User: The target is a DUF596 domain-containing protein from Enterobacterales.

Target sequence: MLTEQQYMERKDTLEGLSMGNLWKNIDPDSVDGRKTLSFDEEKDIFLWFLHQLLSDGTARLASNDVFLPGTVEEQINNFKNVFPKNQDEMDAGAFDGYWFLTEKCPGGIVWIHEDGYQDWT

Starting nanobody, numbered sequentially along the chain: QLQLQESGPGLVKPSETLSLTCTVSGGSISDGKSRWGWIRQPPGKGLEWIGHINARGRTYYEPSLENRVTISVDTSKNQFSLKLSSVTAADTAVYYCARHRDNKIFEHRGQGTLVTVSS

Predicted structure:
Amino acid sequence: MLTEQQYMERKDTLEGLSMGNLWKNIDPDSVDGRKTLSFDEEKDIFLWFLHQLLSDGTARLASNDVFLPGTVEEQINNFKNVFPKNQDEMDAGAFDGYWFLTEKCPGGIVWIHEDGYQDWT
Amino acid sequence: QLQLQESGPGLVKPSETLSLTCTVSGGSISDGKSRWGWIRQPPGKGLEWIGHINARGRTYYEPSLENRVTISVDTSKNQFSLKLSSVTAADTAVYYCARHRDNKIFEHRGQGTLVTVSS
């Protein structure tokens, strides 16, 4: 997993991105979008990172204009249960991260800014 | 009922700038919640995300296009636009404007407009 310093740097760099773009850019060693991790390794880092964002209040998850119910742990477990099994499912017939735009995805990310602005993606 | 309609030239010469406008009706571009953006589909290929602009004017672009793309908003006309510079044949595609909200980009998009890059 990322160190605390790596987490803080990635949080700043990735701030405001939608879920699919967050997924595409989660690998800290990527060059020009080329992946260096296996799908399962990338999934583990992505879900860990999402967990941290939810836990520290940087972001919330929402669907159909409503914030998702449940604890952070429950929301992350819902993602684990339905997450694509491989890159083909993640692409969903279009492009890397397209699954996050489909009805199978439990929700999208809402960035919570210090001044109260909720940046819906 | 929200409607989005693309407009702009259907033919662009190589090395020139592709310029499209999306007109929003049945809703306000300044709703404080939505992002407004562009996707495209090259002939025989899958959809490609281009970018979007949030309610406060911050833009987010596909990294491979970032140095060539500009998305902007004109709230007085309830419109937003795409400019893609230095186009090549690889930029030939059907271009769609869309409202980005709750990861449901495809429920609120225009009909699409074909832009061909050709001499």

Model: Every structure and binding effect here is a computed estimate, with no experimental test behind it.

User: The first candidate makes Asn54→Asp in the binder's CDR2 and Arg101→Ala in its CDR3. Asn54 hydrogen-bonds to target Asp119, and Arg101 forms a salt bridge with target Asp65. What happens?

Model: The pair is predicted to diminish binding sharply, so the starting design remains the template, the best design so far. No reliable bound arrangement emerges. Placing an acid beside one aspartate and removing a positive charge from another could both hurt.

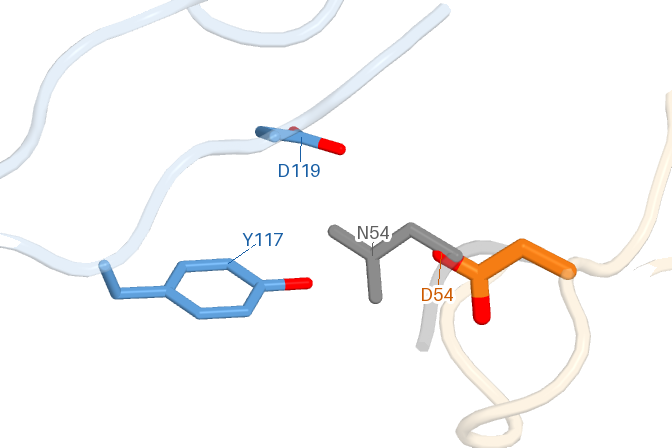
Asn54→Asp near target Tyr117 and Asp119, with the old side chain gray, the new one orange and target residues blue. Here and below, any dashes link polar atoms that lie close in one sampled model; only those that persist from model to model count as bonds in the text.

User: What about Arg56→Leu in CDR2? The arginine pairs with target Asp115 and rests against target Tyr117.

Model: Predicted binding falls steeply, and the binder's placement becomes uncertain. Leucine cannot form the salt bridge, which may matter in this template.

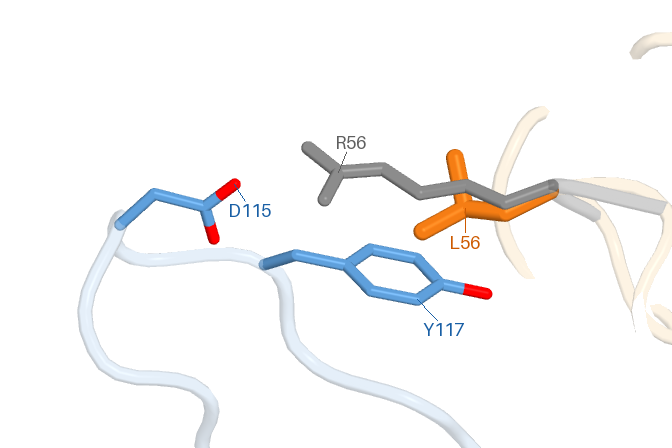
Arg56→Leu, overlaid on the earlier pose, near target Asp115 and Tyr117.

User: And Arg101→Tyr with Phe106→His? These CDR3 residues contact target Asp65 and Tyr98, respectively.

Model: Together they are expected to diminish binding greatly. The new contacts cannot be assigned, but losing a charge pair and making a hydrophobic ring more polar are both plausible costs.

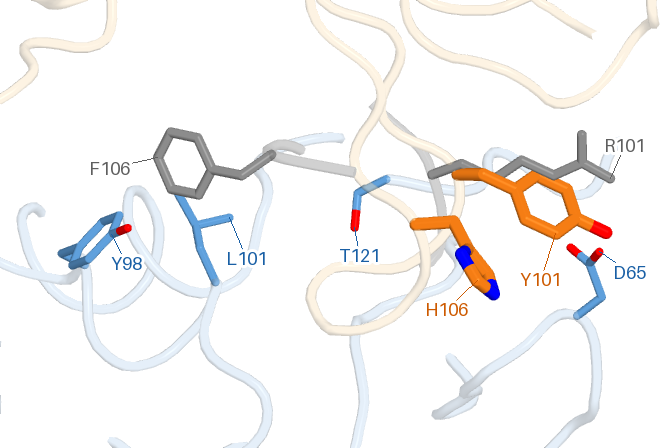
Arg101→Tyr and Phe106→His, overlaid on the earlier pose, near target Asp65 and Tyr98.

User: Next is Asn54→Ser with His100→Ile. Asn54 bonds to target Asp119, while His100 in CDR3 only grazes target Thr121.

Model: Modeled binding is much diminished, with no dependable docking position. Serine may be too short to keep the hydrogen bond, though the isoleucine could also be responsible.

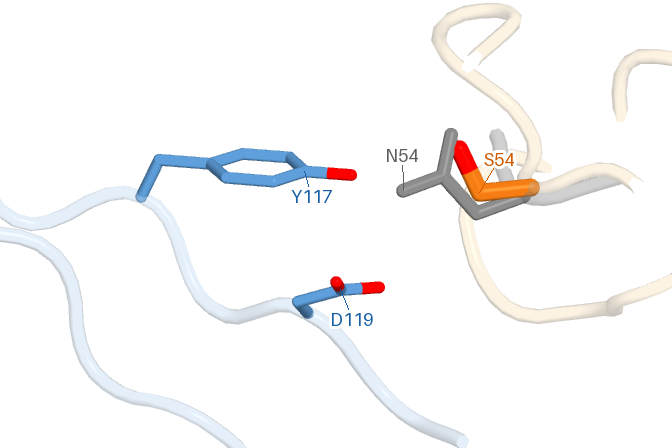
Asn54→Ser near target Tyr117 and Asp119.

User: How does Asn103→Gly fare? This CDR3 asparagine bonds to the backbone of target Phe100 and lies against target Leu101 and Gly108.

Model: It is predicted to boost binding greatly, and this candidate becomes the template. Glycine only brushes those residues, but binder Lys104 now meets target Leu101 and Thr102, and binder Leu47 reaches target Ala94. Binder Ala55 eases away from target Tyr117. Glycine's small size and backbone freedom probably let the loop settle better, outweighing the lost hydrogen bond.

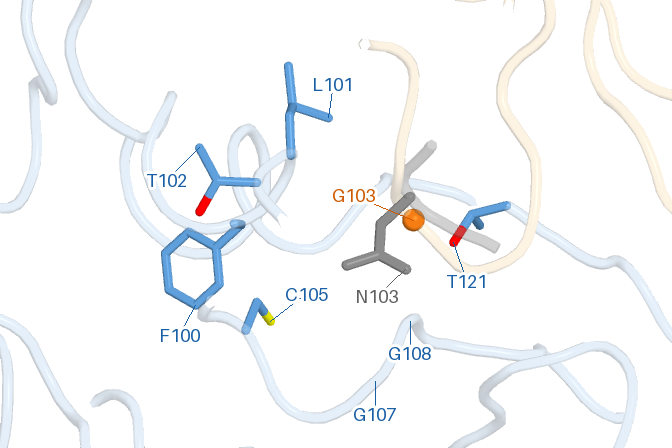
Asn103→Gly near target Phe100, Leu101, Thr102 and Gly108.

User: What do Asn54→Lys and Arg56→Asn do? Asn54 bonds to target Asp119, and Arg56 engages target Asp115 and Tyr117.

Model: They are predicted to diminish binding. Lys54 forms a salt bridge with target Asp119, and binder Arg58 gains one with target Glu15, but Asn56 holds no lasting contact. The new charge pairs apparently do not make up for what is lost.

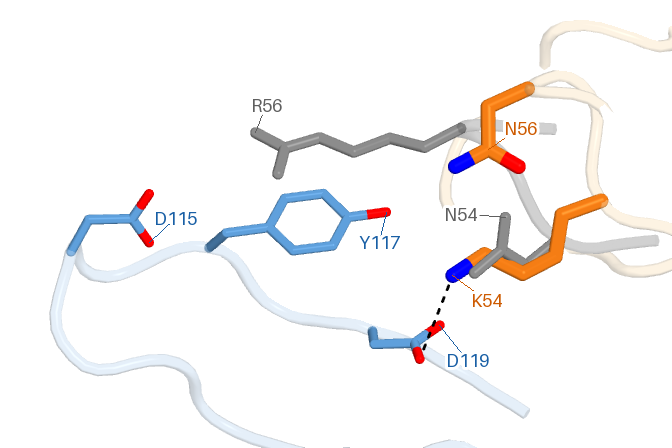
Asn54→Lys and Arg56→Asn near target Asp115, Tyr117 and Asp119.

User: Consider Arg35→Thr in CDR1. On the target, this arginine bonds to the Gly16 and Trp120 backbones, pairs with Asp119 and touches Thr121.

Model: Expected binding drops sharply. Threonine keeps only the bond to target Trp120, and although binder His52 picks up target Gly16, several packing contacts elsewhere disappear. A short, neutral side chain probably cannot tie these parts of the target together as arginine does.

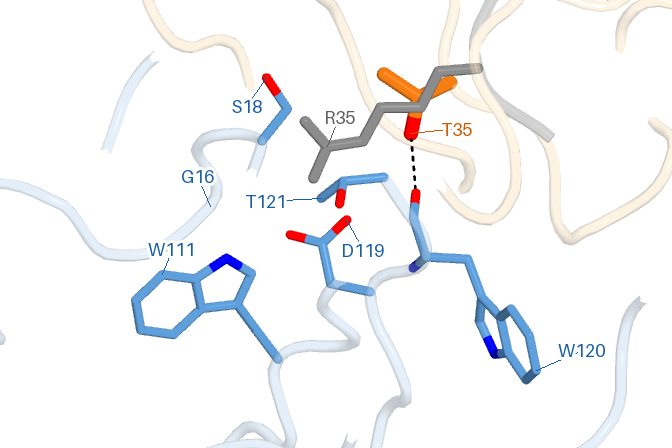
Arg35→Thr near target Gly16, Asp119, Trp120 and Thr121.

User: What about Arg56→Tyr with Arg101→Tyr? The arginines pair with target Asp115 and Asp65, and the first also touches target Tyr117.

Model: This candidate is predicted to diminish binding severely. Its bound geometry is unclear, but neutral rings are likely poor substitutes for positive charges facing aspartates.

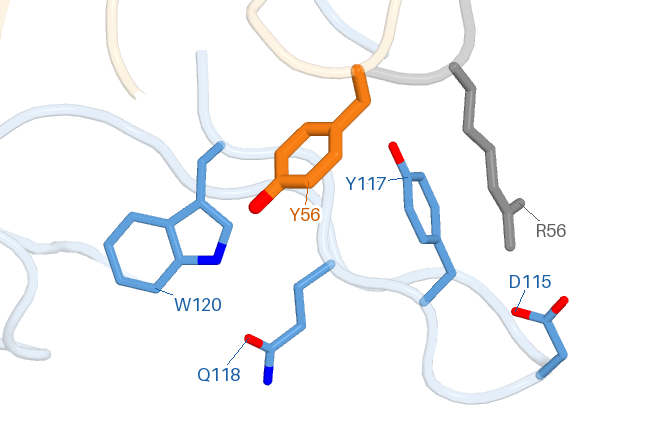
Arg56→Tyr near target Asp115 and Tyr117.

User: And Arg101→Asn with Gly103→Ala? Arg101 pairs with target Asp65, while Gly103 skims target Phe100, Leu101, Gly108 and Thr121.

Model: A large loss of binding is predicted, without a trustworthy pose. The missing charge, a methyl group that disturbs the loop, or both could be the cause.

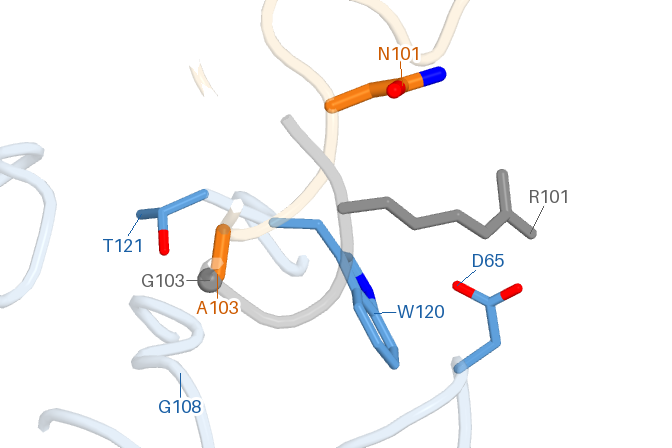
Arg101→Asn and Gly103→Ala near target Asp65, Gly108 and Thr121.

User: Next come Ala55→Val in CDR2 and Asp102→Asn in CDR3. Ala55 grazes target Tyr117. Asp102 touches target Ser63 and Asn64 and bonds to the backbones of target Asn64 and Asp65, close to the latter's negative charge.

Model: The pair is predicted to boost binding, and both replacements enter the template. Asn102 bonds to the side chain and backbone of target Asp65 and makes a backbone-to-backbone bond with target Gly108. Val55 still hardly touches the target. Binder Lys33, Asn54 and Arg58 gain contacts, while binder Arg56 loses its salt bridge. Turning repulsion into a hydrogen bond is a likely benefit, though neither replacement is assessed alone.

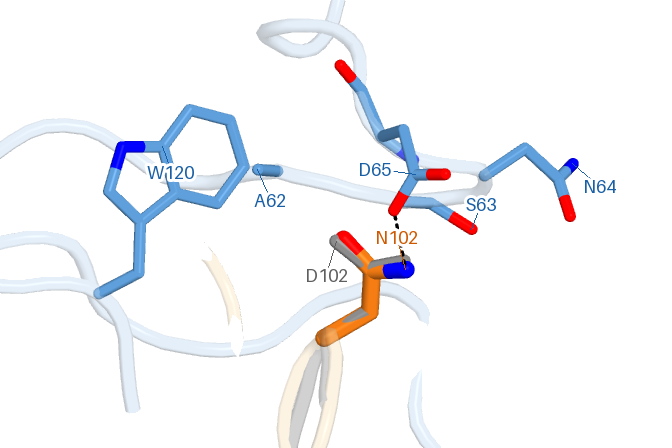
Asp102→Asn near target Ser63, Asn64 and Asp65.

User: What does Asn102→Thr do, given the asparagine's contacts with target Ser63, Asn64, Asp65 and Gly108?

Model: It diminishes predicted binding. Threonine sits against target Ala62 and Gly108 without the hydrogen bonds, even as binder Arg56 regains its salt bridge. The amide's reach and bonding pattern seem to suit this site better.

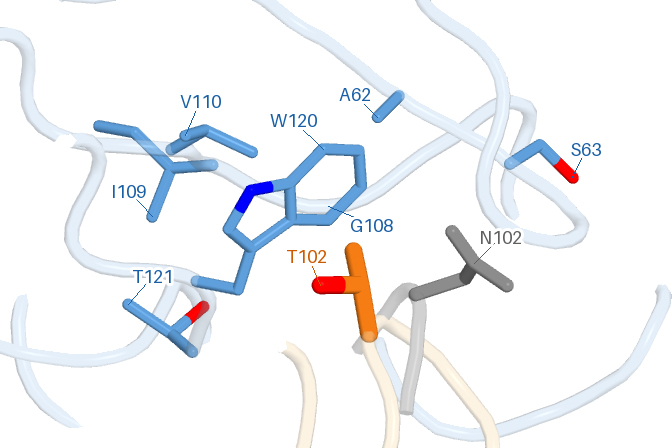
Asn102→Thr near target Ala62, Ser63 and Gly108.

User: How about Lys33→Glu with Gly103→Met? Lys33 in CDR1 bonds to target Asp65's backbone and lies against that residue and target Trp120. Gly103 lightly touches the patch around target Leu101.

Model: Binding is expected to diminish greatly, and no convincing complex forms in the model. Glutamate may repel target Asp65, and methionine may crowd the loop.

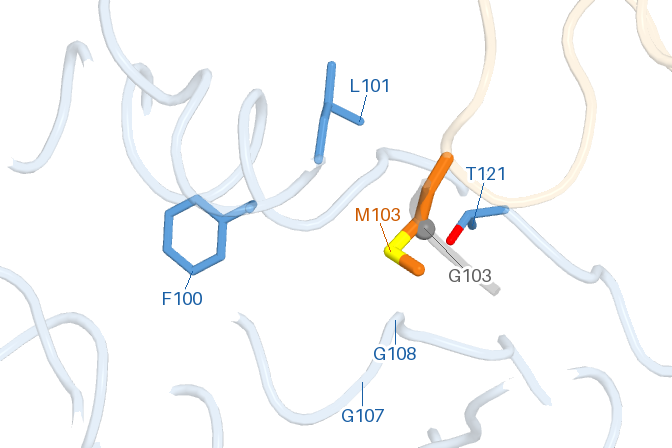
Gly103→Met near target Phe100, Leu101 and Gly108.

User: And Asn102→His with Lys104→His? Asn102 bonds to target Asp65 and Gly108. Lys104 runs along target Leu101, Thr102 and Glu103 and bonds to target Cys105's backbone.

Model: The prediction is diminished binding. His102 rests only on target Ser63, and His104 makes just glancing contacts. The rings probably reproduce neither the amide's bonds nor lysine's reach.

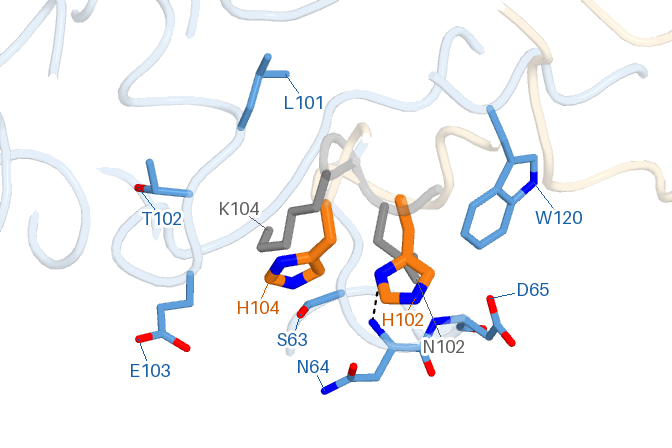
Asn102→His and Lys104→His near target Ser63, Asp65, Leu101 and Glu103.

User: What about Tyr60→Asn in CDR2, where the ring covers target Gly16 and Leu17?

Model: This replacement is predicted to diminish binding. Asparagine still touches target Leu17 and adds a bond to target Ser18's backbone, while binder Tyr61 bonds to target Asn21. Packing against target Gly16 and Tyr98 is lost, suggesting that surface coverage is worth more here than added polar bonds.

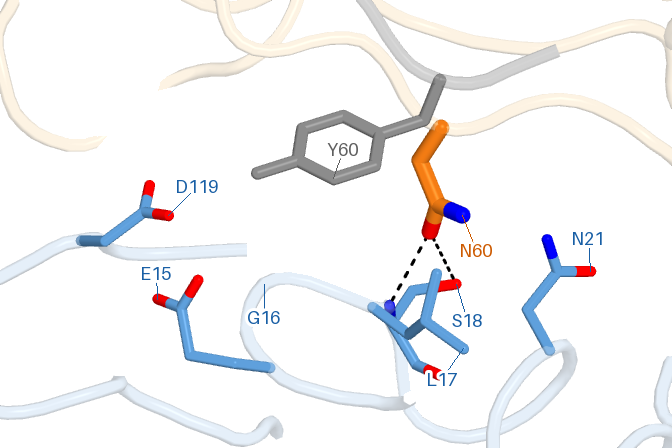
Tyr60→Asn near target Gly16, Leu17 and Ser18.

User: Suppose Arg35→Thr comes with Arg101→Tyr. Arg35 links target Gly16, Asp119, Trp120 and Thr121, and Arg101 pairs with target Asp65.

Model: Computed binding is far weaker. Thr35 scarcely reaches the target, while Tyr101 touches and hydrogen-bonds to target Asp65. Both salt bridges are gone, but since Arg35→Thr alone is already costly in an earlier template, the tyrosine's share is unclear.

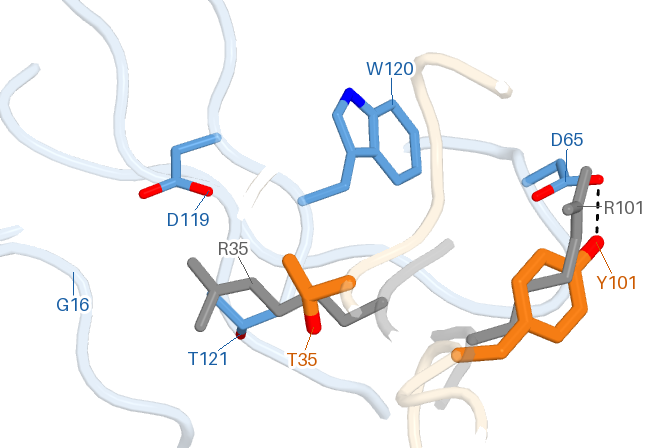
Arg35→Thr and Arg101→Tyr near target Asp65, Asp119 and Trp120.

User: What happens with Lys33→Asn? The lysine contacts target Asp65 and Trp120.

Model: It is predicted to diminish binding markedly. Asparagine keeps target Trp120 but loses target Asp65, so lysine's length and positive charge probably matter.

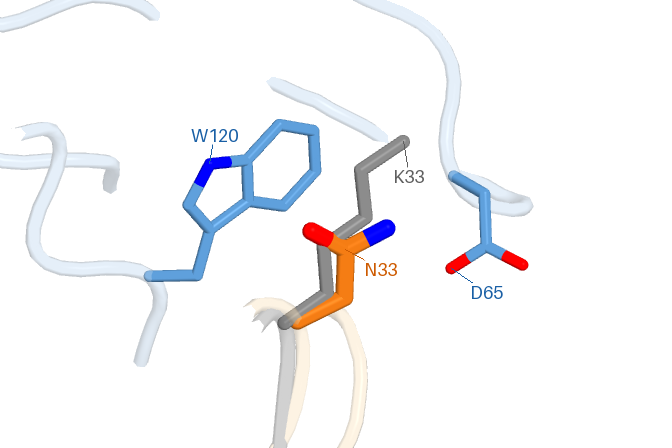
Lys33→Asn near target Asp65 and Trp120.

User: And Asn54→Phe? In this template, the asparagine hydrogen-bonds to target Tyr117 and Asp119.

Model: Predicted binding diminishes steeply. Phenylalanine leans on target Tyr117 but makes neither bond, and binder Lys33 loses its bond to target Asp65. Ring packing seems unable to replace a well-placed amide.

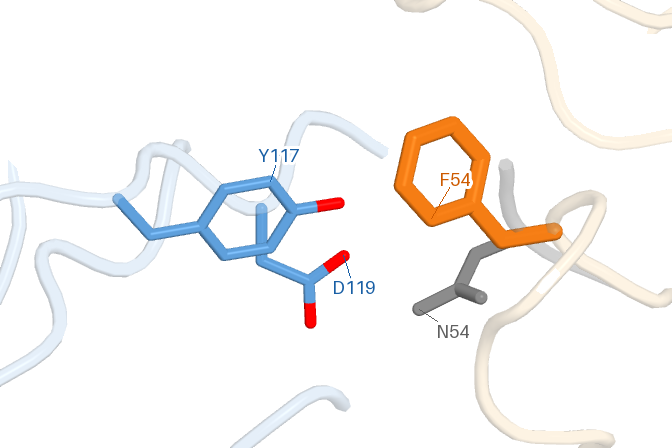
Asn54→Phe near target Tyr117 and Asp119.

User: Which design is best overall, and what does this target want from a binder?

Model: The best carries Ala55→Val, Asp102→Asn and Asn103→Gly, which together are predicted to boost binding greatly over the start.

Final sequence: QLQLQESGPGLVKPSETLSLTCTVSGGSISDGKSRWGWIRQPPGKGLEWIGHINVRGRTYYEPSLENRVTISVDTSKNQFSLKLSSVTAADTAVYYCARHRNGKIFEHRGQGTLVTVSS

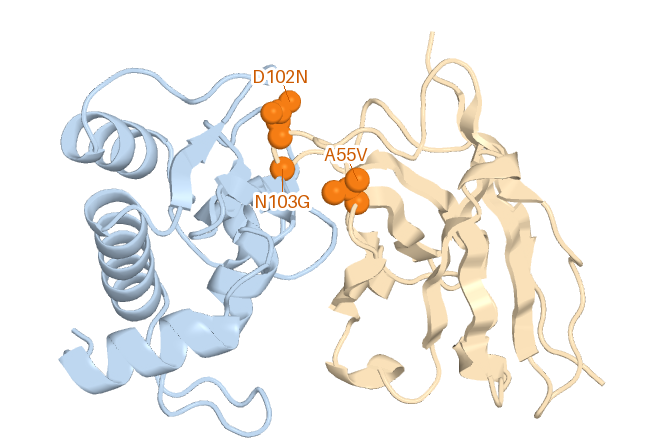
The whole final complex, with the target pale blue, the binder pale orange and the side chains that differ from the start as orange spheres.

The predictions favor long, positive binder side chains facing the target's aspartates: Arg35 at Asp119, and Lys33 and Arg101 at Asp65, although Arg101 is only ever replaced alongside another residue. They also favor keeping binder Arg56, which ends up against target Tyr117 without its original salt bridge.

Elsewhere on the binder, they prefer neutral, hydrogen-bonding amides at 54 and 102, tyrosine at 60, and glycine at 103, which appears to let Lys104 lie along the target. Framework Leu47 and Trp49 cover the region around target Phe95, but no candidate varies them. The predictions argue against placing acids beside the target's aspartates, adding bulk at binder position 103, or giving up a well-connected side chain for the sake of one new contact.